# A minibinder's interface with a Clostridiaceae TetR protein

The target was the transcriptional regulator TetR C-terminal Firmicutes type domain-containing protein from Clostridiaceae.

Target sequence: MNQILSNKELHNYENLCLYFAYFREHKKLINNLINSNLTNLLLERCSEFFHSLFSGMVCNKSYPREIEKYVIEYIAGGYYKVLIEWAKNGMKESDNEMAKIIYSLIV

Starting binder: GKEERKEKKKKLFKDLKEQLDEFFDDAYPYFLAVFKRQGNGDGVPPFFKFFIKLLPKLIKDLKGDIEKVFRKIMNNEDFDADAEEAEEEAQ

Predicted structure:
Amino acid sequence: MNQILSNKELHNYENLCLYFAYFREHKKLINNLINSNLTNLLLERCSEFFHSLFSGMVCNKSYPREIEKYVIEYIAGGYYKVLIEWAKNGMKESDNEMAKIIYSLIV
Amino acid sequence: GKEERKEKKKKLFKDLKEQLDEFFDDAYPYFLAVFKRQGNGDGVPPFFKFFIKLLPKLIKDLKGDIEKVFRKIMNNEDFDADAEEAEEEAQ
């Protein structure tokens, strides 16, 4: 049973770790967006980006097209808010800790 | 002073644009190298391929958004400073 976990699930967790590590490597950008009160611009463009990226794709299971748009907004908003909060607190949690938090919410 | 605040904001705007360019430029080699170490060879997940394909437009649009906000901020500071000078002169 536990050996049946798909490579897709493993890559999703590792991908989350990589995303947080990448944002940590570029924390000056994130901090400057925060200090300039420009994070709402990032949210708006990320939402458009996520809709382009996830349209017709499934995270954990298929959703009807009418519902999929709200799921994408929830995921984009959640990622954004967690990223910004982490950055505001100095990114003290490790990339793995952050990935584990997000993974537990979407898997 | 006023000139010092304007120059600080100009530097912040310039830094943001450069940092966005760095974020874009670093993304593909970073994730490709990591995925190769994980045994993926030349194959990257489809999600990452779409991410990289869409990233130039995201960066261009975000830089445009930032430029618009920066110009609005600078105009408001000039307006506020002019209002303060007018109030002082009207005493």
């Amino acid at each position: 049973m536990n050996q049946i976990l798909s490579n897709k699930e493993l890559h999703n967790y590792e991908n989350l770790c990589l995303y947080f590590a990448y944002f940590r490597e570029h924390k000056k950008l994130i901090n400057n967006l925060i200090n300039s009160n420009l994070t709402n611009l990032l949210l708006e463009r990320c939402s458009e980006f996520f809709h382009s990226l996830f349209s017709g794709m499934v995270c954990n299971k298929s959703y009807p097209r009418e519902i999929e748009k709200y799921v994408i907004e929830y995921i984009a908003g959640g990622y954004y808010k967690v990223l910004i909060e982490w950055a505001k607190n100095g990114m003290k949690e490790s990339d793995n800790e952050m990935a584990k938090i997000i993974y537990s919410l979407i898997v | 002073g006023k000139e010092e605040r304007k120059e600080k904001k100009k530097k912040l705007f310039k830094d943001l644009k450069e940092q966005l360019d760095e974020f874009f430029d670093d993304a593909y080699p970073y994730f490709l190298a990591v995925f190769k170490r994980q045994g993926n060879g030349d194959g990257v997940p489809p999600f990452f391929k779409f991410f990289i394909k869409l990233l130039p437009k995201l960066i261009k649009d975000l830089k445009g958004d930032i430029e618009k906000v920066f110009r609005k901020i600078m105009n408001n500071e000039d307006f506020d400073a002019d209002a303060e000078e007018a109030e002082e002169e009207a005493q």

All structures and binding effects here came from computation, not experiment.

## Around target N32 and L53

The first mutant, Q19H+L20Y, changed two helix 1 residues that lay against target L29. Binder Q19 also touched target K28 and hydrogen-bonded to N32. This binder was predicted to fall far short of the starting design, which served as the reference. It could not be placed reliably, perhaps because two rings crowded this spot.

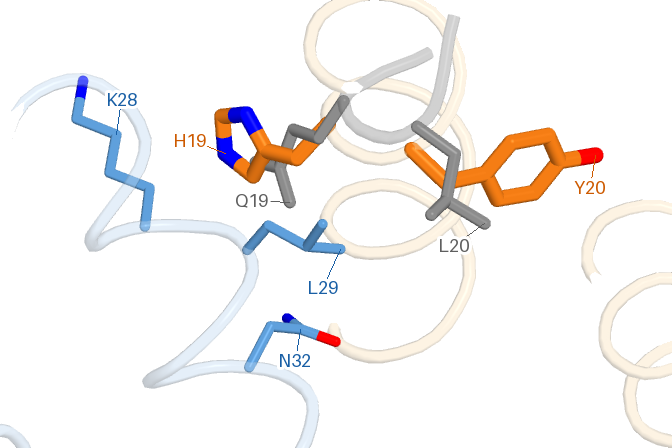
Q19H+L20Y beside target K28, L29 and N32, with old side chains gray, new ones orange and target residues blue. Dashes in these pictures mark polar contacts in a single prediction; the discussion ignores those that don't recur across predictions.

In L16F+Q38Y, the old leucine rested on target N32 and L33, and the glutamine grazed target E14 and L18. The prediction flagged much looser binding. Binder F16 added target L29 and L38 to its neighbors, and Y38 reached target L10, so the contacts did not explain the loss.

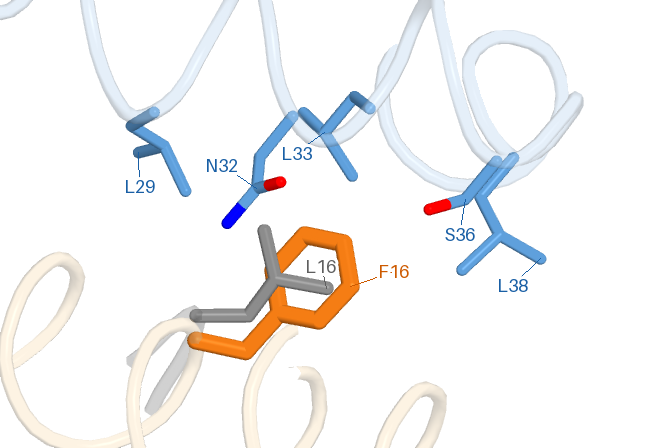
L16F among target L29, N32, L33 and L38.

G39Y+F50E replaced a glycine with no lasting target contact and a helix 2 phenylalanine lying on target L53 and M57. Here the modelled binder ended up binding better, and it became the reference. Binder Y39 stayed free and E50 only brushed target L53 and G56. Elsewhere, binder F35 met target Y19, while R37 and Q38 gained hydrogen bonds to target N15 and N12, respectively. The benefit may therefore have been indirect.

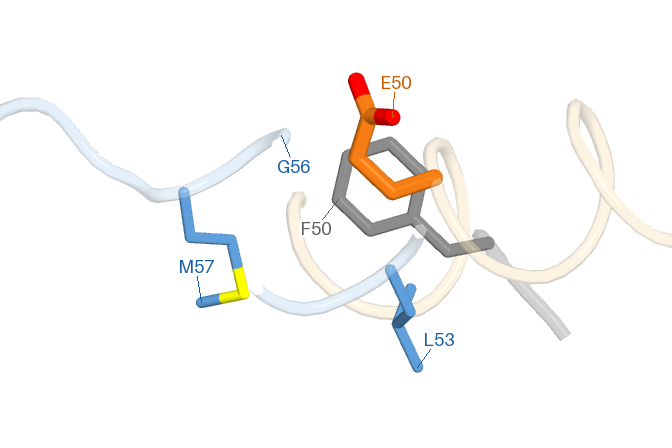
F50E near target L53, G56 and M57.

F13W+Q19V altered binder F13, which skimmed target L38, and Q19, the partner of target N32. The computed effect was unfavorable for binding. Binder W13 found no stable partner, and V19 kept target K28 and L29 but could not form the hydrogen bond, a plausible part of the cost.

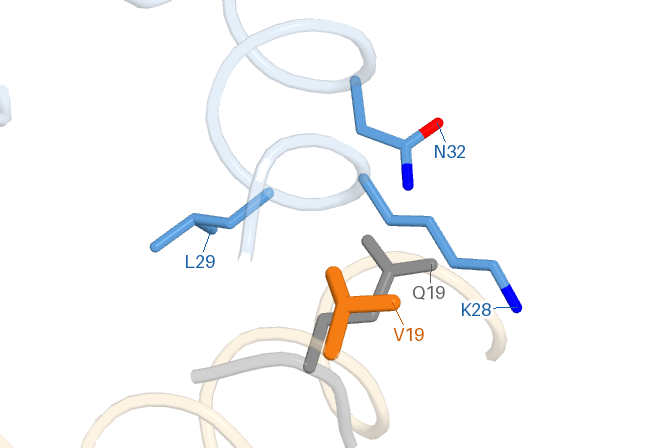
Q19V with target K28, L29 and N32.

## Helix 2 and the aromatic patch

L58M+I66P changed two helix 2 residues: L58 lay against target R45 and F49, and I66 against target L38. The pair severely compromised predicted affinity. The binder sat differently, with neither new residue holding the target. Proline lacks the backbone hydrogen that a helix needs and may have disrupted this one.

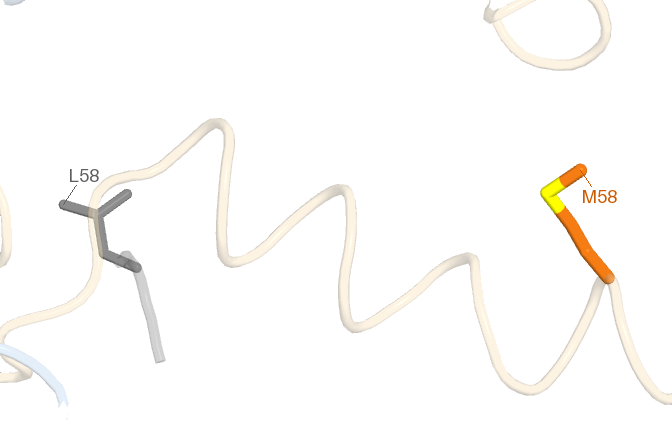
L58M, with the old binder laid onto the new pose and no target residue near enough to draw.

Before F51I+L62N, binder F51 touched target F49, and L62 nestled among target L41, L42 and R45. The mutant was predicted to underperform the reference badly. It took a different pose in which both positions lost contact. A short, polar asparagine probably suited that leucine-lined surface poorly.

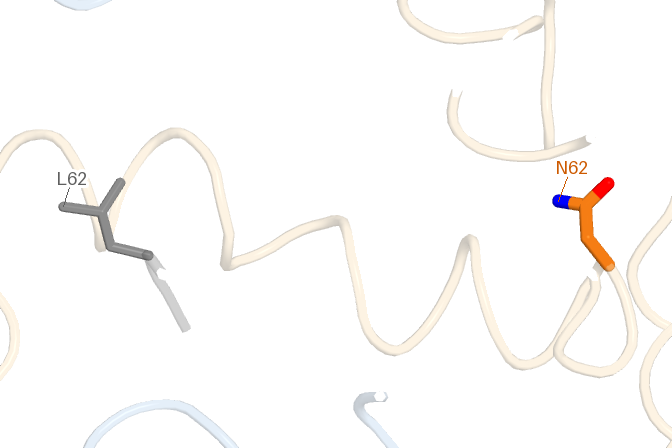
L62N, with the old binder laid onto the new pose and the target too distant to draw.

Y30F+F35I changed binder Y30, which touched target L18 and Y22 and hydrogen-bonded to the L18 backbone, and binder F35, which leaned on target Y19. It was flagged as probably looser in the prediction. Binder F30 still covered target L18, Y19 and Y22 but had no hydroxyl for the bond, and I35 lost contact. Either loss could have mattered.

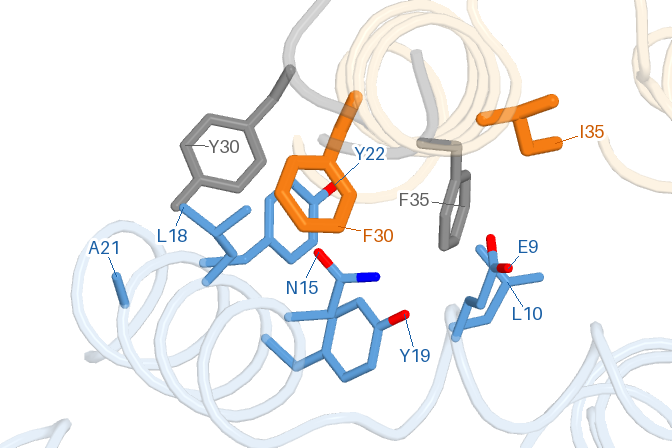
Y30F+F35I around target L18, Y19 and Y22.

In A27E+L62Q, the alanine's backbone had hydrogen-bonded to target Y22, and the leucine had contacted target L41, L42 and R45. This binder ended up far worse in the calculation. No dependable pose emerged, though a larger, charged residue beside the tyrosine and an amide against the leucines both seemed poor fits.

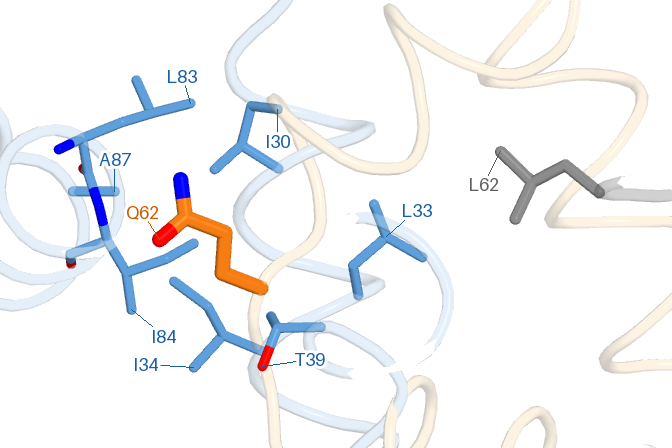
L62Q laid onto the reference pose, with target residues including I30, L33, I34 and T39.

L16P+F47I replaced binder L16, next to target N32 and L33, and binder F47, which spanned target L10, L53, F54 and M57. The predicted effect was strongly unfavorable. Placement was again uncertain; proline may have broken helix 1, and isoleucine offered less surface than the ring.

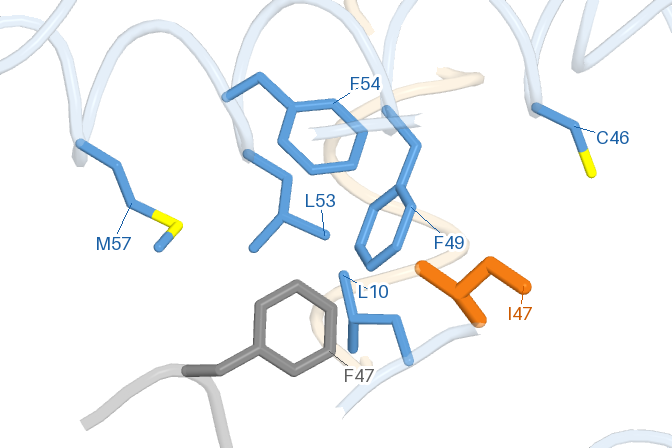
F47I laid onto the reference pose near target L10, L53, F54 and M57.

## The charged contacts and the surface around target Y19

F35M+D65Q changed the binder's ring on target Y19 and the aspartate that touched target L41 and formed a salt bridge with R45. The changes compromised predicted affinity. The pose shifted, binder M35 made only glancing contacts, and Q65 kept both neighbors without the salt bridge. Losing the ring, the charge or both probably accounted for it.

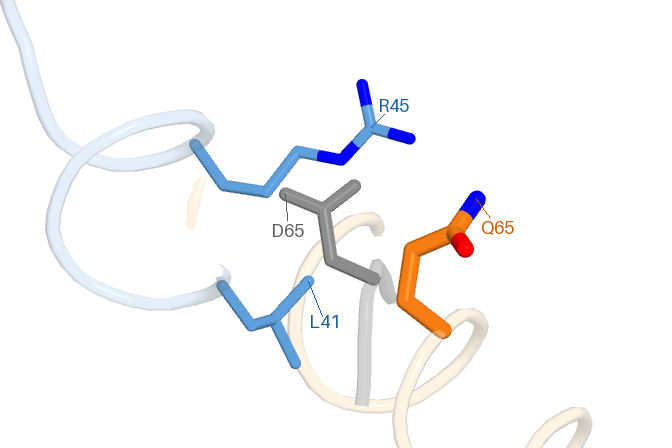
D65Q beside target L41 and R45.

R37N+D65F replaced the same aspartate along with binder R37, which hydrogen-bonded to target N15 and touched L18. This binder was expected to trail the reference by a wide margin. It had no trustworthy pose, possibly because polar anchors on both helices went at once.

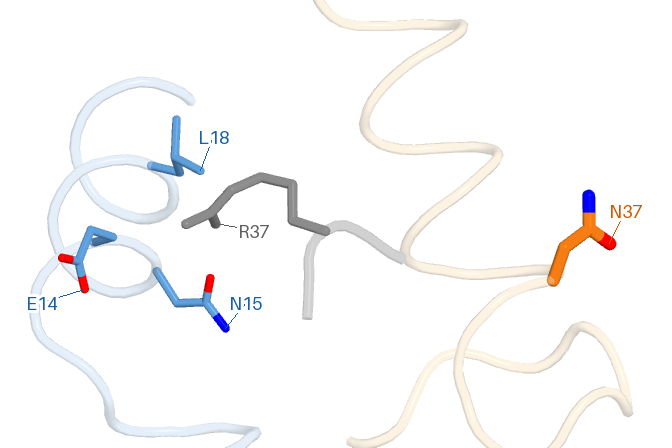
R37N laid onto the reference pose near target E14, N15 and L18.

V34A+F51I trimmed the binder residues lying on target L18 and F49, respectively. The prediction marked it as probably indistinguishable from the reference, and it was not carried forward. Both smaller side chains kept their partners. That tolerance pointed to L62N as the likelier problem in F51I+L62N.

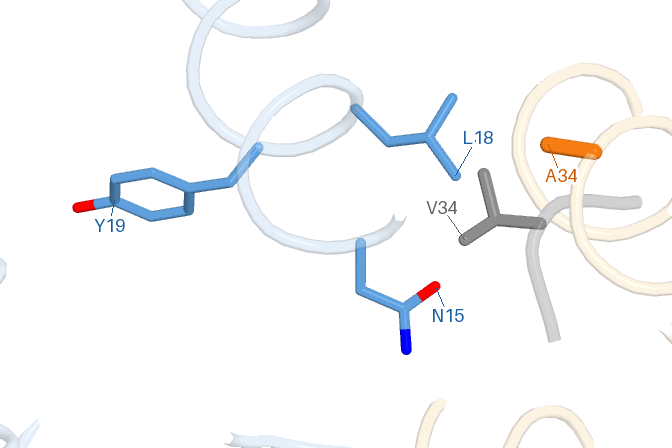
V34A with target N15, L18 and Y19.

In F31M+L55K, the old ring lay against target Y19 and Y22, while the leucine scarcely reached target F49. The modelled binder ended up binding worse. Binder M31 moved to target F49 and L53, K55 had no steady partner, and binder A27 lost its hydrogen bond to target Y22. The ring may have helped seat helix 1 on the tyrosines.

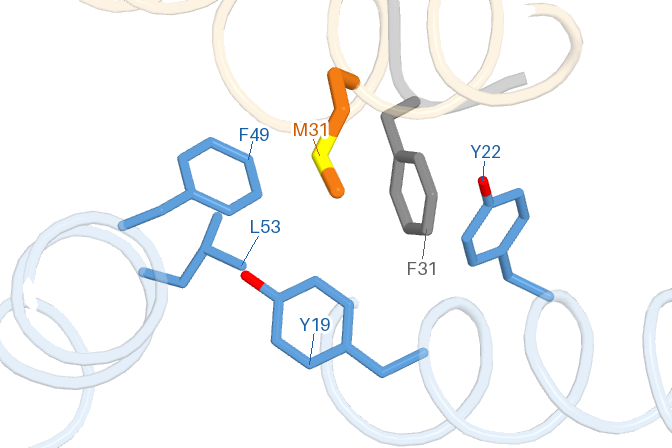
F31M among target Y19, Y22, F49 and L53.

## Around target R45 and F49

L58V+L62N changed binder leucines one turn apart, which together covered target L41, L42, R45 and F49. The computed effect was very unfavorable. The complex could not be modelled with confidence, but the result fitted the other mutants with an amide at binder position 62.

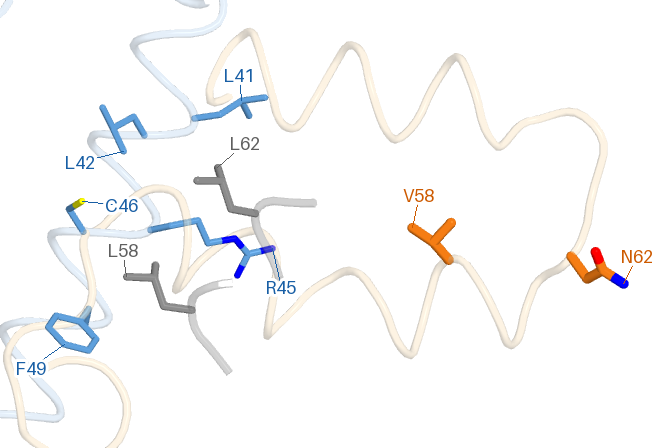
L58V+L62N laid onto the reference pose by target L41, L42, R45 and F49.

L54K+L58V paired the same valine with a change at binder L54, which had rested on target F49, S52 and L53. The pair boosted predicted affinity and became the reference. In a shifted pose, binder K54 formed a salt bridge with target E48, and V58 kept target R45. Binder F23 and F24 gained target F49 and C46, respectively, although F35 left target Y19. The charge pair and the repacking could both have helped; neither change was tested alone.

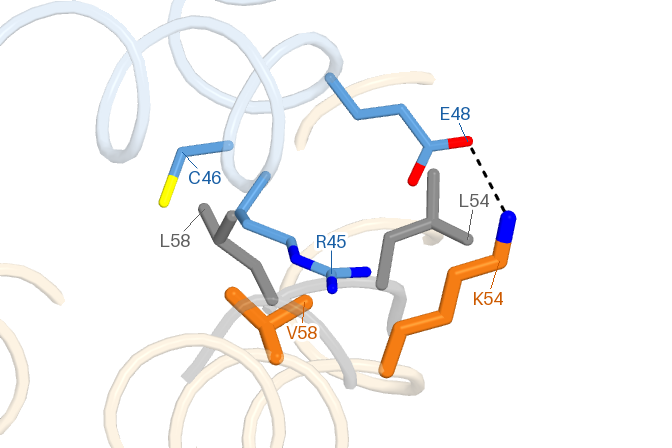
L54K+L58V by target R45, C46 and E48, with the old binder laid onto the new pose.

F23L+D82K changed binder F23, surrounded by the target's Y22, F23, H26, L29 and F49, and binder D82 on helix 3, which had no regular target contact. The mutant was predicted to underperform the reference. Binder K82 stayed free, and L23 no longer reached target F49. The pose shifted, costing binder A27 and Y30 their hydrogen bonds, so leucine was perhaps too small for this pocket.

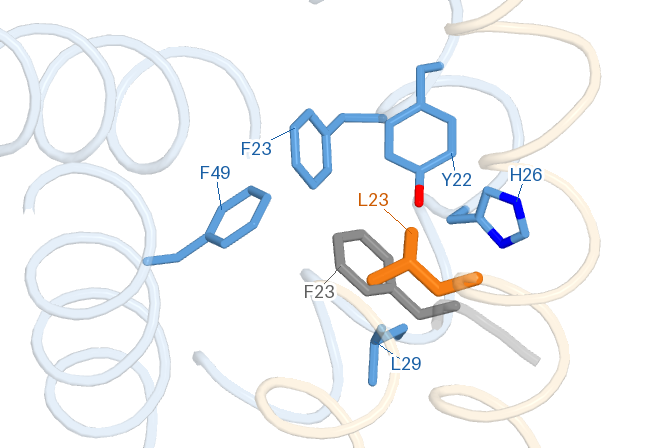
Binder F23L among target Y22, F23, H26, L29 and F49.

Before Q38Y+D61P, binder Q38 hydrogen-bonded to target N15, and D61 formed a salt bridge with target R45. The prediction flagged far looser binding. The pose moved, binder Y38 hydrogen-bonded to target E14 instead, and P61 touched target R45 without the charge pair. Proline within helix 2 was a likely liability, though both mutants carrying Q38Y fared badly.

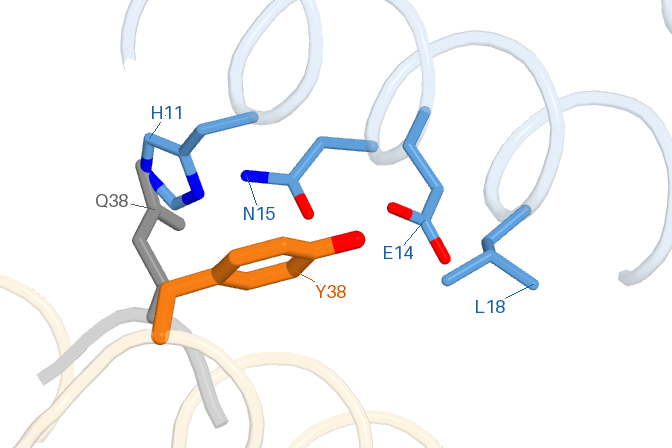
Q38Y near target H11, E14, N15 and L18, with the old binder laid onto the new pose.

## The whole interface

The best design carried G39Y+F50E+L54K+L58V. Its interface was modelled with confidence, and it was predicted to bind far better than the start.

Final binder: GKEERKEKKKKLFKDLKEQLDEFFDDAYPYFLAVFKRQYNGDGVPPFFKEFIKKLPKVIKDLKGDIEKVFRKIMNNEDFDADAEEAEEEAQ

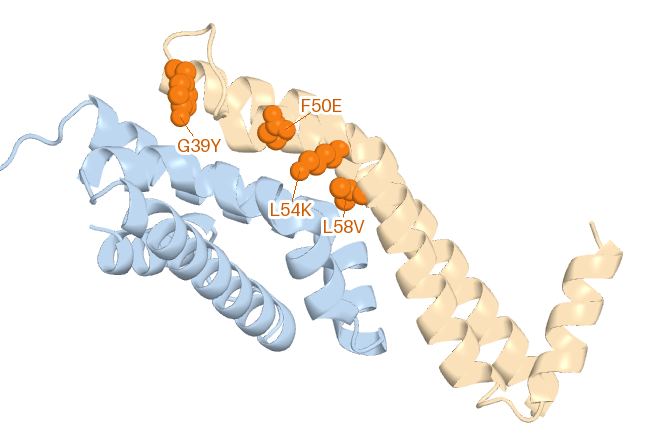
The final complex, with the target pale blue, the binder pale orange and the changed side chains as orange spheres.

Because changes came in pairs, preferences at single positions remained inferences. On binder helix 1, the predictions favored aromatic residues: F23 in the pocket by target Y22 and F49, Y30 with its hydroxyl on the backbone of target L18, and F31 and F35 on the surface from target Y19 to L53. Around these they favored leucine at position 16 and hydrogen-bonding side chains, with Q19 facing target N32, and R37 and Q38 facing target N15.

On helix 2, they favored a hydrophobic L62 against target L41 and L42, flanked by complementary charges: D61 and D65 for target R45, and K54 for target E48. Smaller hydrophobic residues were tolerated at binder positions 34, 51 and 58 in some pairings, and position 50 did not need a ring. The predictions argued against prolines within either helix, amides at position 62, shrinking the central aromatics of helix 1, and giving up the salt bridges to target R45.